User: Which surface of the target, a 4Fe-4S ferredoxin-type domain-containing protein from Desulfosarcina, does this antibody Fv cover?

Target: MRIKVDQSKCTGCLICEITCSLVHTGQVQREASAIRVKFGHLDHARHQPVVCRQCKRMLCLKSEDKKSDEMLRQSFFWKNDNHRKADCAFDALFASGDNLIHCNLCGGDPECIKSCPTGALRLSA

Starting design: VH: EVKLLESGGGLVQPGGSLKLSCAASGFTISDAAMNWVRQAPGKGLEWIGEIPPGKDITNYTPSLKDKFIISRDNAKNTLYLQMIKVRSEDTALYYCVREDEEDEYIISWGQGTLVTVSA VL: QAVVTQESALTTSPGETVTLTCRSSTGAITTSNYVNWVQEKPDHLFTGLIGGTSNRLPGVPARFSGSLIGDKAALTITGAQTEDEAIYFCALDTLESEVFGGGTKLTVL

Folding the sequences together gives this model.
């Protein structure tokens, strides 16, 4: 199960970022959003929502950190004790202070999908 | 049409090295997780390792991690398997395997390239 | 390292329903194992059948289905046909690696 992105439908409205941070922290803050929109060139703007692809083999983590795989998949905040660059192949694991911000799919009912006005985001099977 | 064509197999002496290639067509190799799998004569399948889409972060079966190096050349749309200090038990058909871009299902297989290690 | 066990051989007849199973030495197989089923026909012709435990891949006949039964993964062929005679492998994703079962030789007589 993952959030799929249809970039052709994304308008760059940022409602998904607003919703994600609000749901998980009670405040609107980009640094607390697990989905972030990357803007394209100004005169030919293409907007790309960047969000965790829920990879089956979590290669973004070192093997010693994988003791509680299910607990980590459900957690929105992961510890970033070494302040190392995240090893996400899709750049979808965001540093925020002593934490990495990880999409937990809101427990299986993603709020960013429900709030997207164009349907650019959908949940896979 | 997706096609995977392995090459570079052949006869190699124990302790030698060999670099296998997998030419991909019908998709962009950096967009899919790519795998190497081998089958020794009369045996089942053994997963060697993978390289995910995007960054070159490789992963290997733990017992094999010092025997193989997986890499790719995106400009040539080609996946590689470097074999290091081969032994007789490395004799096998070696397959290039593509995972589906969206769901990571094992979906496409090449025809295999035979590596024979003989004293 | 997980050891994945399958029946070594099964025999069925055309039109019968047959179920192949896949078991892990480390515990119950769940959807977190992302089970794949793969068919091998002569001369090393491999075709993906099922991904993500139960999702039929494009072009795979509807008689093939995947499921979890108890602690095992299962591939069910409903109404087996003579062309289904093949070796079938399950593959489990573990956190560290993909692990294949030993394969089941299915004979259709």
């Amino acid at each position: 199960m993952r959030i799929k992105v249809d970039q052709s439908k994304c308008t760059g409205c940022l409602i998904c970022e607003i919703t994600c941070s609000l749901v998980h922290t009670g405040q609107v803050q980009r640094e607390a959003s697990a989905i972030r929109v990357k803007f394209g060139h100004l005169d030919h703007a293409r907007h790309q929502p960047v969000v965790c692809r829920q990879c089956k083999r979590m290669l973004c983590l070192k093997s010693e950190d994988k003791k509680s795989d299910e607990m980590l998949r459900q957690s929105f905040f992961w510890k970033n004790d070494n302040h190392r660059k995240a090893d996400c192949a899709f750049d979808a694991l965001f540093a925020s202070g002593d934490n990495l911000i990880h999409c937990n799919l809101c427990g299986g009912d993603p709020e960013c999908i429900k709030s997207c006005p164009t349907g650019a985001l959908r949940l896979s099977a | 049409e997706v096609k995977l064509l392995e090459s570079g197999g052949g006869l190699v002496q124990p302790g030698g090295s060999l670099k296998l290639s997998c030419a991909a067509s019908g998709f962009t190799i950096s967009d899919a997780a790519m795998n190497w799998v081998r089958q020794a004569p009369g045996k089942g399948l053994e997963w060697i390792g993978e390289i995910p889409p995007g960054k070159d972060i490789t992963n290997y079966t733990p017992s094999l991690k010092d025997k193989f190096i997986i890499s790719r050349d995106n400009a040539k749309n080609t996946l590689y398997l470097q074999m290091i200090k081969v032994r007789s038990e490395d004799t096998a058909l070696y397959y290039c395997v593509r995972e589906d871009e969206e769901d990571e299902y094992i979906i496409s297989w090449g025809q295999g390239t035979l590596v024979t290690v003989s004293a | 390292q997980a050891v994945v066990t399958q029946e070594s051989a099964l025999t069925t007849s055309p039109g019968e329903t047959v179920t192949l199973t896949c078991r892990s030495s480390t515990g119950a197989i769940t959807t977190s194992n992302y089970v794949n089923w793969v068919q091998e026909k002569p001369d090393h012709l491999f075709t993906g059948l099922i991904g993500g435990t139960s999702n039929r891949l494009p072009g795979v006949p509807a008689r093939f289905s995947g499921s979890l039964i108890g602690d095992k993964a299962a591939l069910t062929i409903t109404g087996a046909q003579t062309e289904d005679e093949a070796i079938y492998f399950c593959a489990l994703d573990t956190l560290e690696s993909e692990v294949f079962g030993g394969g089941t030789k299915l004979t259709v007589l």

Reply: Mostly loops, rich in positive charge. Target Lys56 and Arg57 meet acidic residues from both antibody chains, target Arg2 and Lys4 pair with heavy CDR3, and heavy CDR2 reaches target Leu59 and the stretch from Asp87 to Asp91. Numbering is sequential along each chain. All structures and outcomes here are computed predictions, not measurements.

User: With the starting design as the template, does light Thr31Met make the binder stick better?

Reply: No, predicted binding stays roughly where it was. Neither threonine nor methionine at this CDR1 position makes a lasting contact with the target, and the template is unchanged.

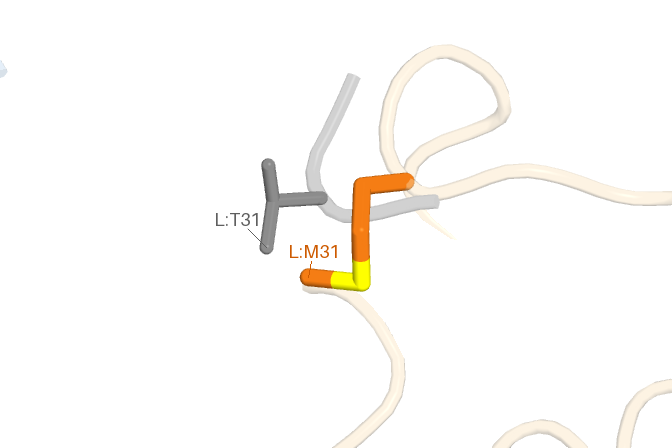
Light Thr31Met, with the old side chain gray and the new one orange; target residues, blue in close-ups, are too distant to appear. Throughout, dashed lines are the polar contacts of just the one model drawn; the text goes by what most predictions agree on, which may be fewer bonds.

User: Should I expect heavy Glu104Gly + light Leu95Pro to boost binding?

Reply: No, expect a decline. In the template, heavy Glu104 forms a salt bridge with target Arg2 and hydrogen bonds with target Lys56, while light Leu95 rests against target Lys66. The new design cannot be placed reliably. Both swaps could disturb their CDR3 loops, so neither can be blamed alone.

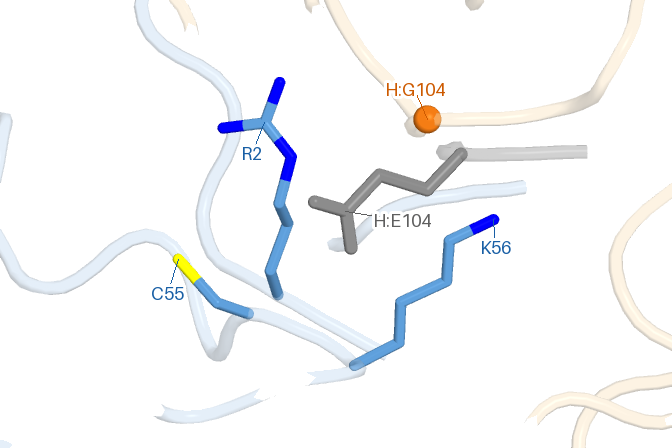
Heavy Glu104Gly beside target Arg2, Cys55 and Lys56.

User: Does light Ser97Arg undermine what the template does well?

Reply: No, it is predicted to keep pace. Serine and arginine at this CDR3 position both merely graze target Arg57, so the added charge seems to matter little. The template keeps serine.

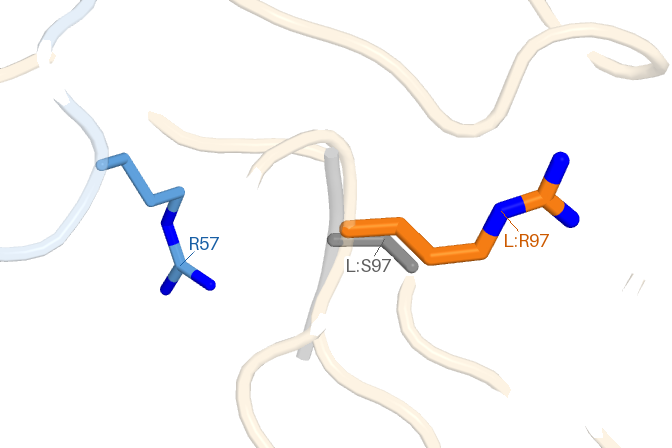
Light Ser97Arg beside target Arg57.

User: Is light Ser32Tyr harmful or helpful?

Reply: Helpful, according to the prediction. The CDR1 serine only brushes target Glu70, whereas tyrosine lies against Arg73 and Gln74 on a target helix and hydrogen bonds to that arginine through its backbone. The binder shifts: light Thr31 and Tyr34 reach target Met1, while heavy CDR2 releases target Ala89, Phe90 and Asp91. The broad ring plausibly provides a foothold on the helix. This design becomes the template.

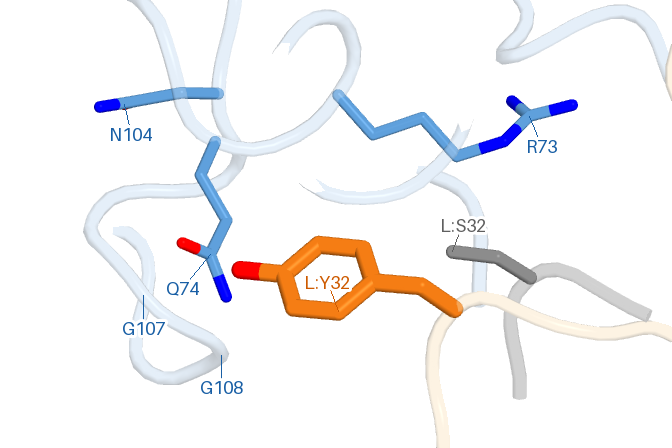
Light Ser32Tyr, with the old binder laid onto the new pose, near target Arg73, Gln74 and Asn104.

User: Predict the direction in which light Thr31Met shifts affinity on this template.

Reply: Upward; predicted affinity rises. Threonine now touches target Met1, and methionine keeps that contact while extending to target Leu105, Gly107 and Gly108. The shifted pose has apparently brought this patch within reach of a long nonpolar side chain, which would explain why the same swap was neutral before. It joins the template.

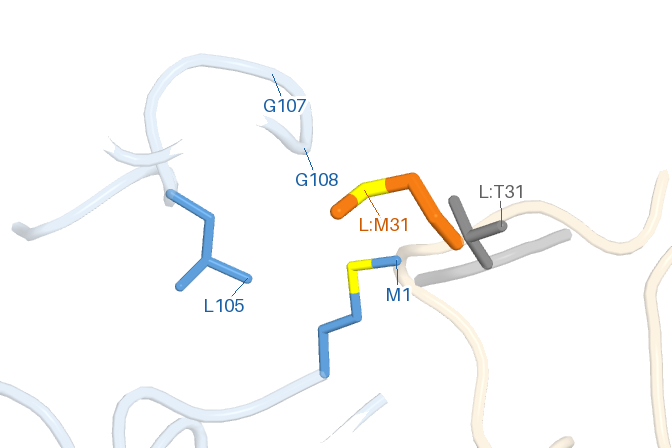
Light Thr31Met among target Met1, Leu105, Gly107 and Gly108.

User: Does heavy Glu50Lys make the binder stick better?

Reply: No, it makes predicted binding far worse. This CDR2 glutamate forms a salt bridge with target Arg57, and with lysine no dependable pose emerges. Reversing the charge probably turns attraction into repulsion.

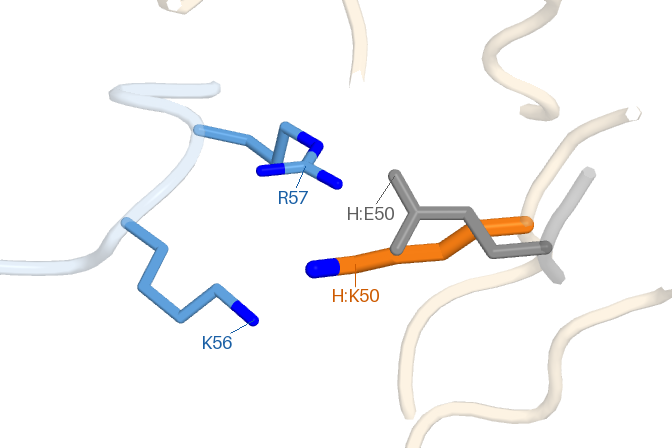
Heavy Glu50Lys beside target Lys56 and Arg57.

User: Should I expect a boost from light Tyr32Ile?

Reply: No, expect a steep decline. The template's tyrosine covers target Arg73 and Gln74 and hydrogen bonds to the backbone of target Asn104. With isoleucine, the binder's placement becomes uncertain. A short, branched side chain presumably cannot replace the flat ring and its hydroxyl.

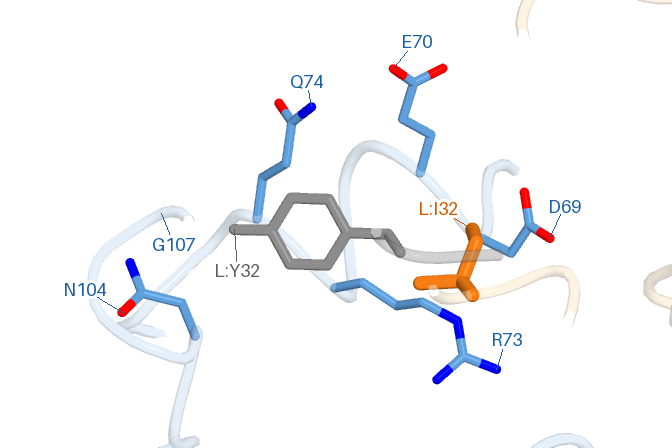
Light Tyr32Ile, laid onto the earlier design's pose, near target Arg73, Gln74 and Asn104.

User: Does light Tyr34Pro + light Asp93Tyr undermine the template?

Reply: Yes, severely, in the prediction. Light Tyr34 in CDR1 hydrogen bonds to the backbone of target Met1 and Gln54 and flanks target Lys56, which pairs with light Asp93 in CDR3. The new design finds no convincing pose. Proline may distort the backbone, or the new tyrosine may crowd the lysine, but their effects cannot be separated.

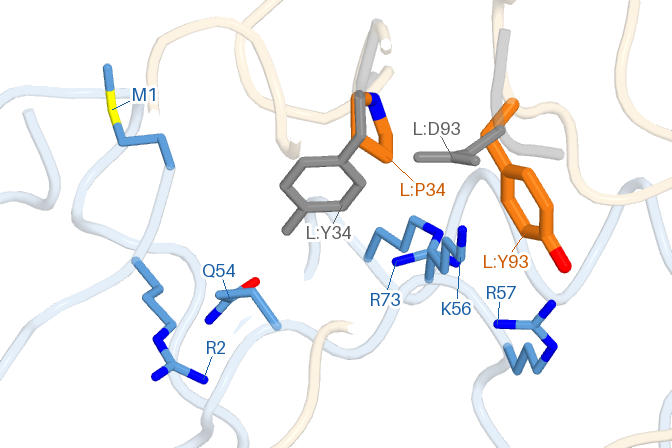
Light Tyr34Pro + light Asp93Tyr near target Met1, Gln54, Lys56 and Arg57.

User: Is light Met31Gln harmful or helpful?

Reply: Very harmful to modelled binding. Glutamine still touches target Met1 but loses target Leu105, Gly107 and Gly108, and light Ser54 loses its hydrogen bond to target Ala125. Since glutamine is about as long as methionine, the patch seems to need nonpolar character as well as reach.

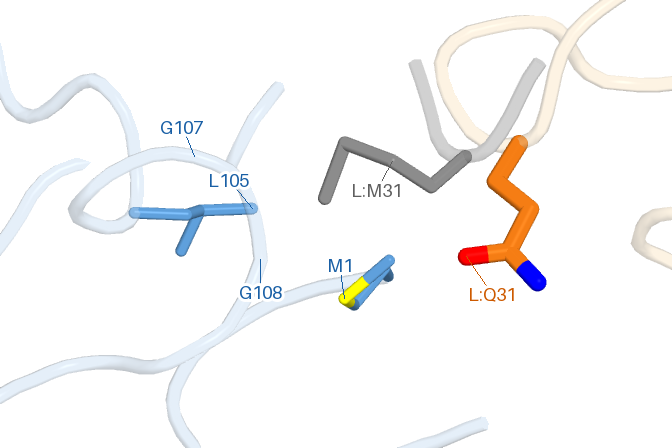
Light Met31Gln with target Met1, Leu105, Gly107 and Gly108.

User: Which way does light Thr94Glu shift affinity?

Reply: Downward; predicted affinity drops sharply. The CDR3 threonine's backbone hydrogen bonds to target Arg57, whereas glutamate only skims target Lys66. The binder moves, and despite some new contacts, light Met31 loses target Leu105 and light Tyr32 loses target Gln74 and Asn104. An extra acid evidently need not help, even near a basic surface.

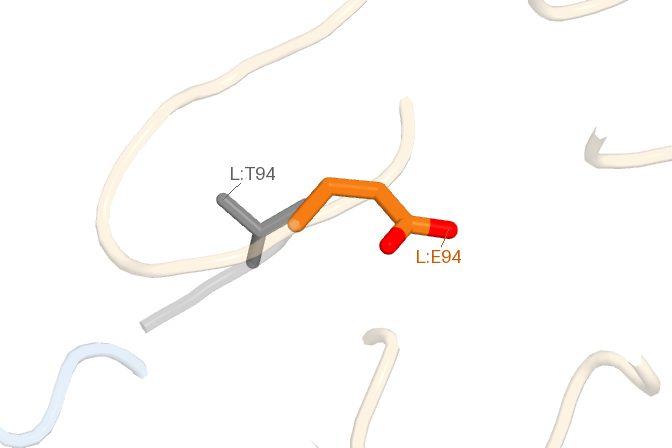
Light Thr94Glu, with the old binder laid onto the new pose and no target residue near enough to draw.

User: Does heavy Pro52Met make the binder stick better?

Reply: Yes, it improves predicted binding. Proline in CDR2 touches only target Leu59, while methionine also lies against target Arg57, and light Tyr34 picks up target Arg2. The longer, flexible side chain probably fits this loop more fully. This design is the new template.

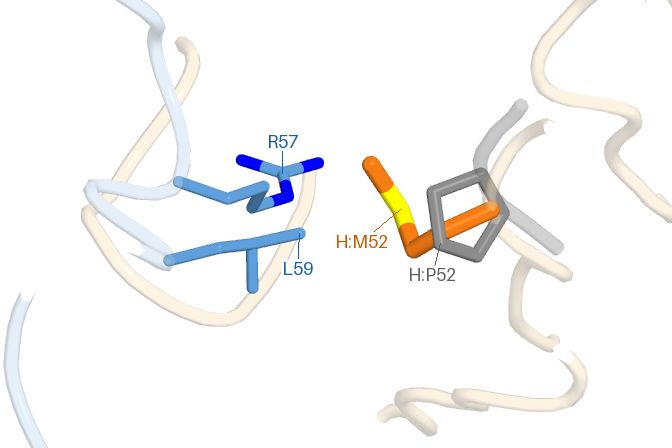
Heavy Pro52Met beside target Arg57 and Leu59.

User: Should I expect heavy Gly54Arg + light Leu95Pro to boost binding?

Reply: No, expect essentially no change. Heavy position 54 in CDR2 has no stable target contact with either residue. Light Leu95 touches target Met58, Lys66 and Asp69, and proline keeps only the last. Elsewhere, light chain contacts are gained and heavy CDR3 hydrogen bonds are lost, so the changes may balance. Neither swap is kept.

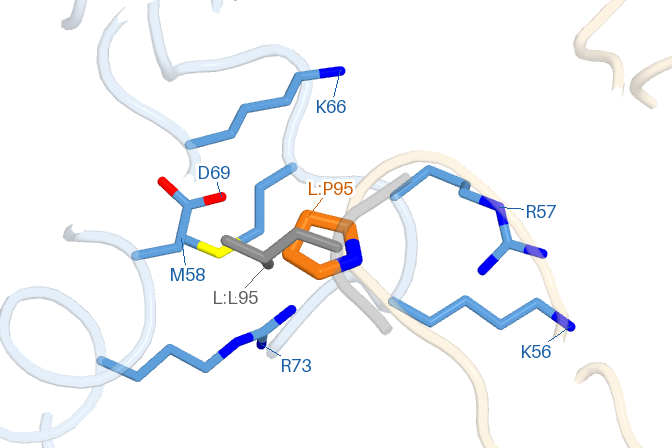
Light Leu95Pro near target Met58, Lys66 and Asp69.

User: Does light Ser97Ile undermine the template?

Reply: Yes, predicted binding weakens. In this template the serine's backbone hydrogen bonds to target Arg57. Isoleucine hardly meets that residue, and light Tyr34 loses target Arg2. Branching close to the backbone may disturb the bond, which had not yet formed when arginine was tolerated here.

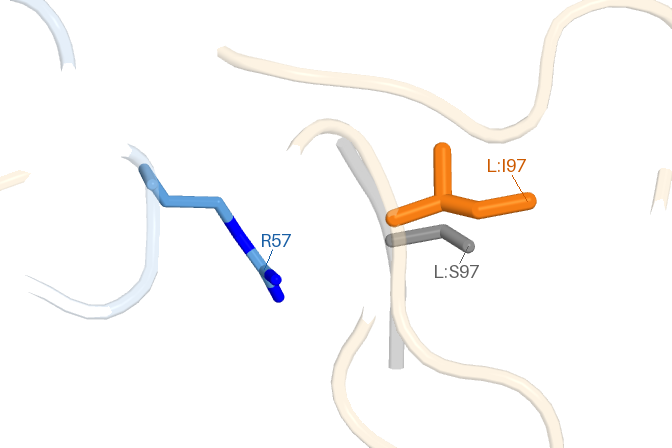
Light Ser97Ile beside target Arg57.

User: Is light Ser54Asp harmful or helpful?

Reply: Strongly harmful, by the prediction. This CDR2 serine hydrogen bonds to the backbone of Ala125, the target's last residue, while aspartate holds no contact. The pose shifts, restoring heavy CDR2 contacts around target Phe90 but breaking heavy CDR3 salt bridges to target Arg2 and Lys4. Replacing a hydrogen bond donor with a negative charge may be what dislodges it.

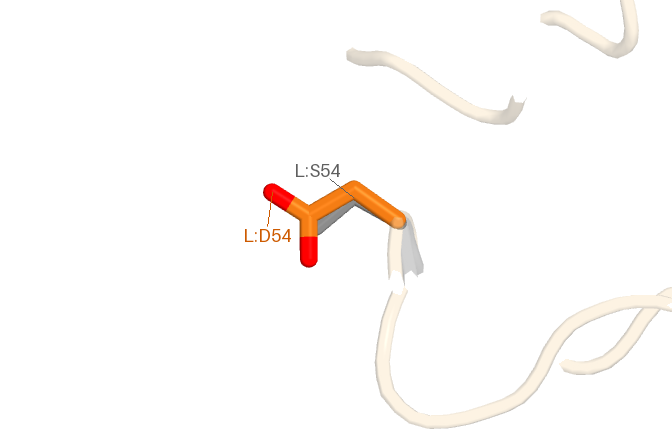
Light Ser54Asp, with the old binder laid onto the new pose and no target residue near enough to draw.

User: Predict how light Tyr32Arg shifts affinity.

Reply: Downward; affinity is expected to drop. Arginine gives up tyrosine's hold on target Arg73, Gln74 and Asn104 for a salt bridge with target Asp69 and a hydrogen bond to the backbone of target Lys56. It also sits near the like charge of target Arg73, and the shifted pose takes light Met31 off target Met1. The new pairing apparently cannot make up for the ring.

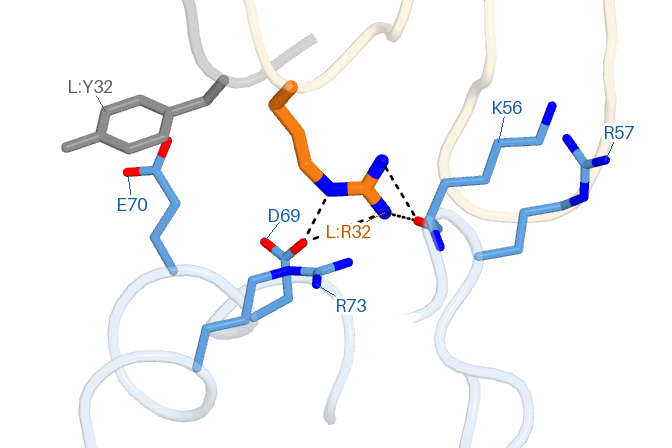
Light Tyr32Arg, with the old binder laid onto the new pose, near target Lys56, Asp69 and Arg73.

User: Does light Tyr34Phe + light Asp93Ala make the binder stick better?

Reply: Yes, predicted binding improves, and both swaps are kept. Phenylalanine stays against target Gln54 and Lys56, loses the hydrogen bond to the former, and trades target Arg2 for Arg73. Alanine still touches target Lys56 but gives up salt bridges to it and to target Arg57. Other acids still pair with both, so the aspartate may be dispensable. Unlike the earlier swaps at these positions, this pair preserves the ring and adds no bulk. The contacts do not clearly explain the gain, however, and neither swap earns the credit alone.

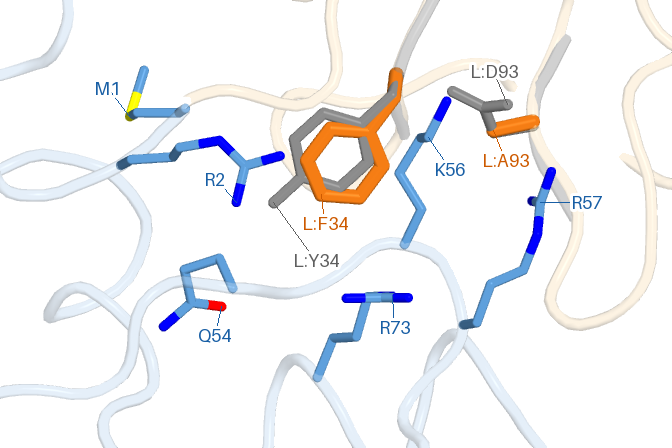
Light Tyr34Phe + light Asp93Ala near target Gln54, Lys56, Arg57 and Arg73.

User: Which design is best overall?

Reply: This last one, predicted to bind far better than the start. It carries heavy Pro52Met + light Thr31Met + light Ser32Tyr + light Tyr34Phe + light Asp93Ala.

Final design: VH: EVKLLESGGGLVQPGGSLKLSCAASGFTISDAAMNWVRQAPGKGLEWIGEIMPGKDITNYTPSLKDKFIISRDNAKNTLYLQMIKVRSEDTALYYCVREDEEDEYIISWGQGTLVTVSA VL: QAVVTQESALTTSPGETVTLTCRSSTGAITMYNFVNWVQEKPDHLFTGLIGGTSNRLPGVPARFSGSLIGDKAALTITGAQTEDEAIYFCALATLESEVFGGGTKLTVL

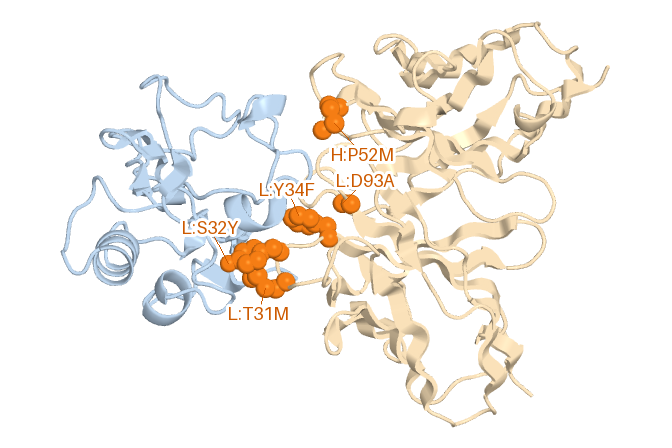
The final complex, with the target pale blue, the binder pale orange and side chains that differ from the start as orange spheres.

User: What does this target want from a binder?

Reply: The predictions favor well-placed acids against its basic residues: heavy Glu50, heavy Glu99 and light Glu98 around target Lys56 and Arg57, and heavy Glu102 and Asp103 at target Lys4. Heavy Glu104 and the backbones of light Thr94 and Ser97 add hydrogen bonds to the central pair.

Around that core, they favor aromatic and nonpolar side chains: light Tyr32 on the target helix, light Met31 on the patch by target Leu105, and heavy Met52 against target Leu59. Light Phe34 and Ala93 are favored as a pair.

They disfavor a positive charge at heavy position 50, new acids at light 54 or 94, glutamine at light 31, isoleucine at light 97, and loss of the ring at light 32. They also suggest revisiting a neutral swap once the pose has moved, because it may then face a different surface.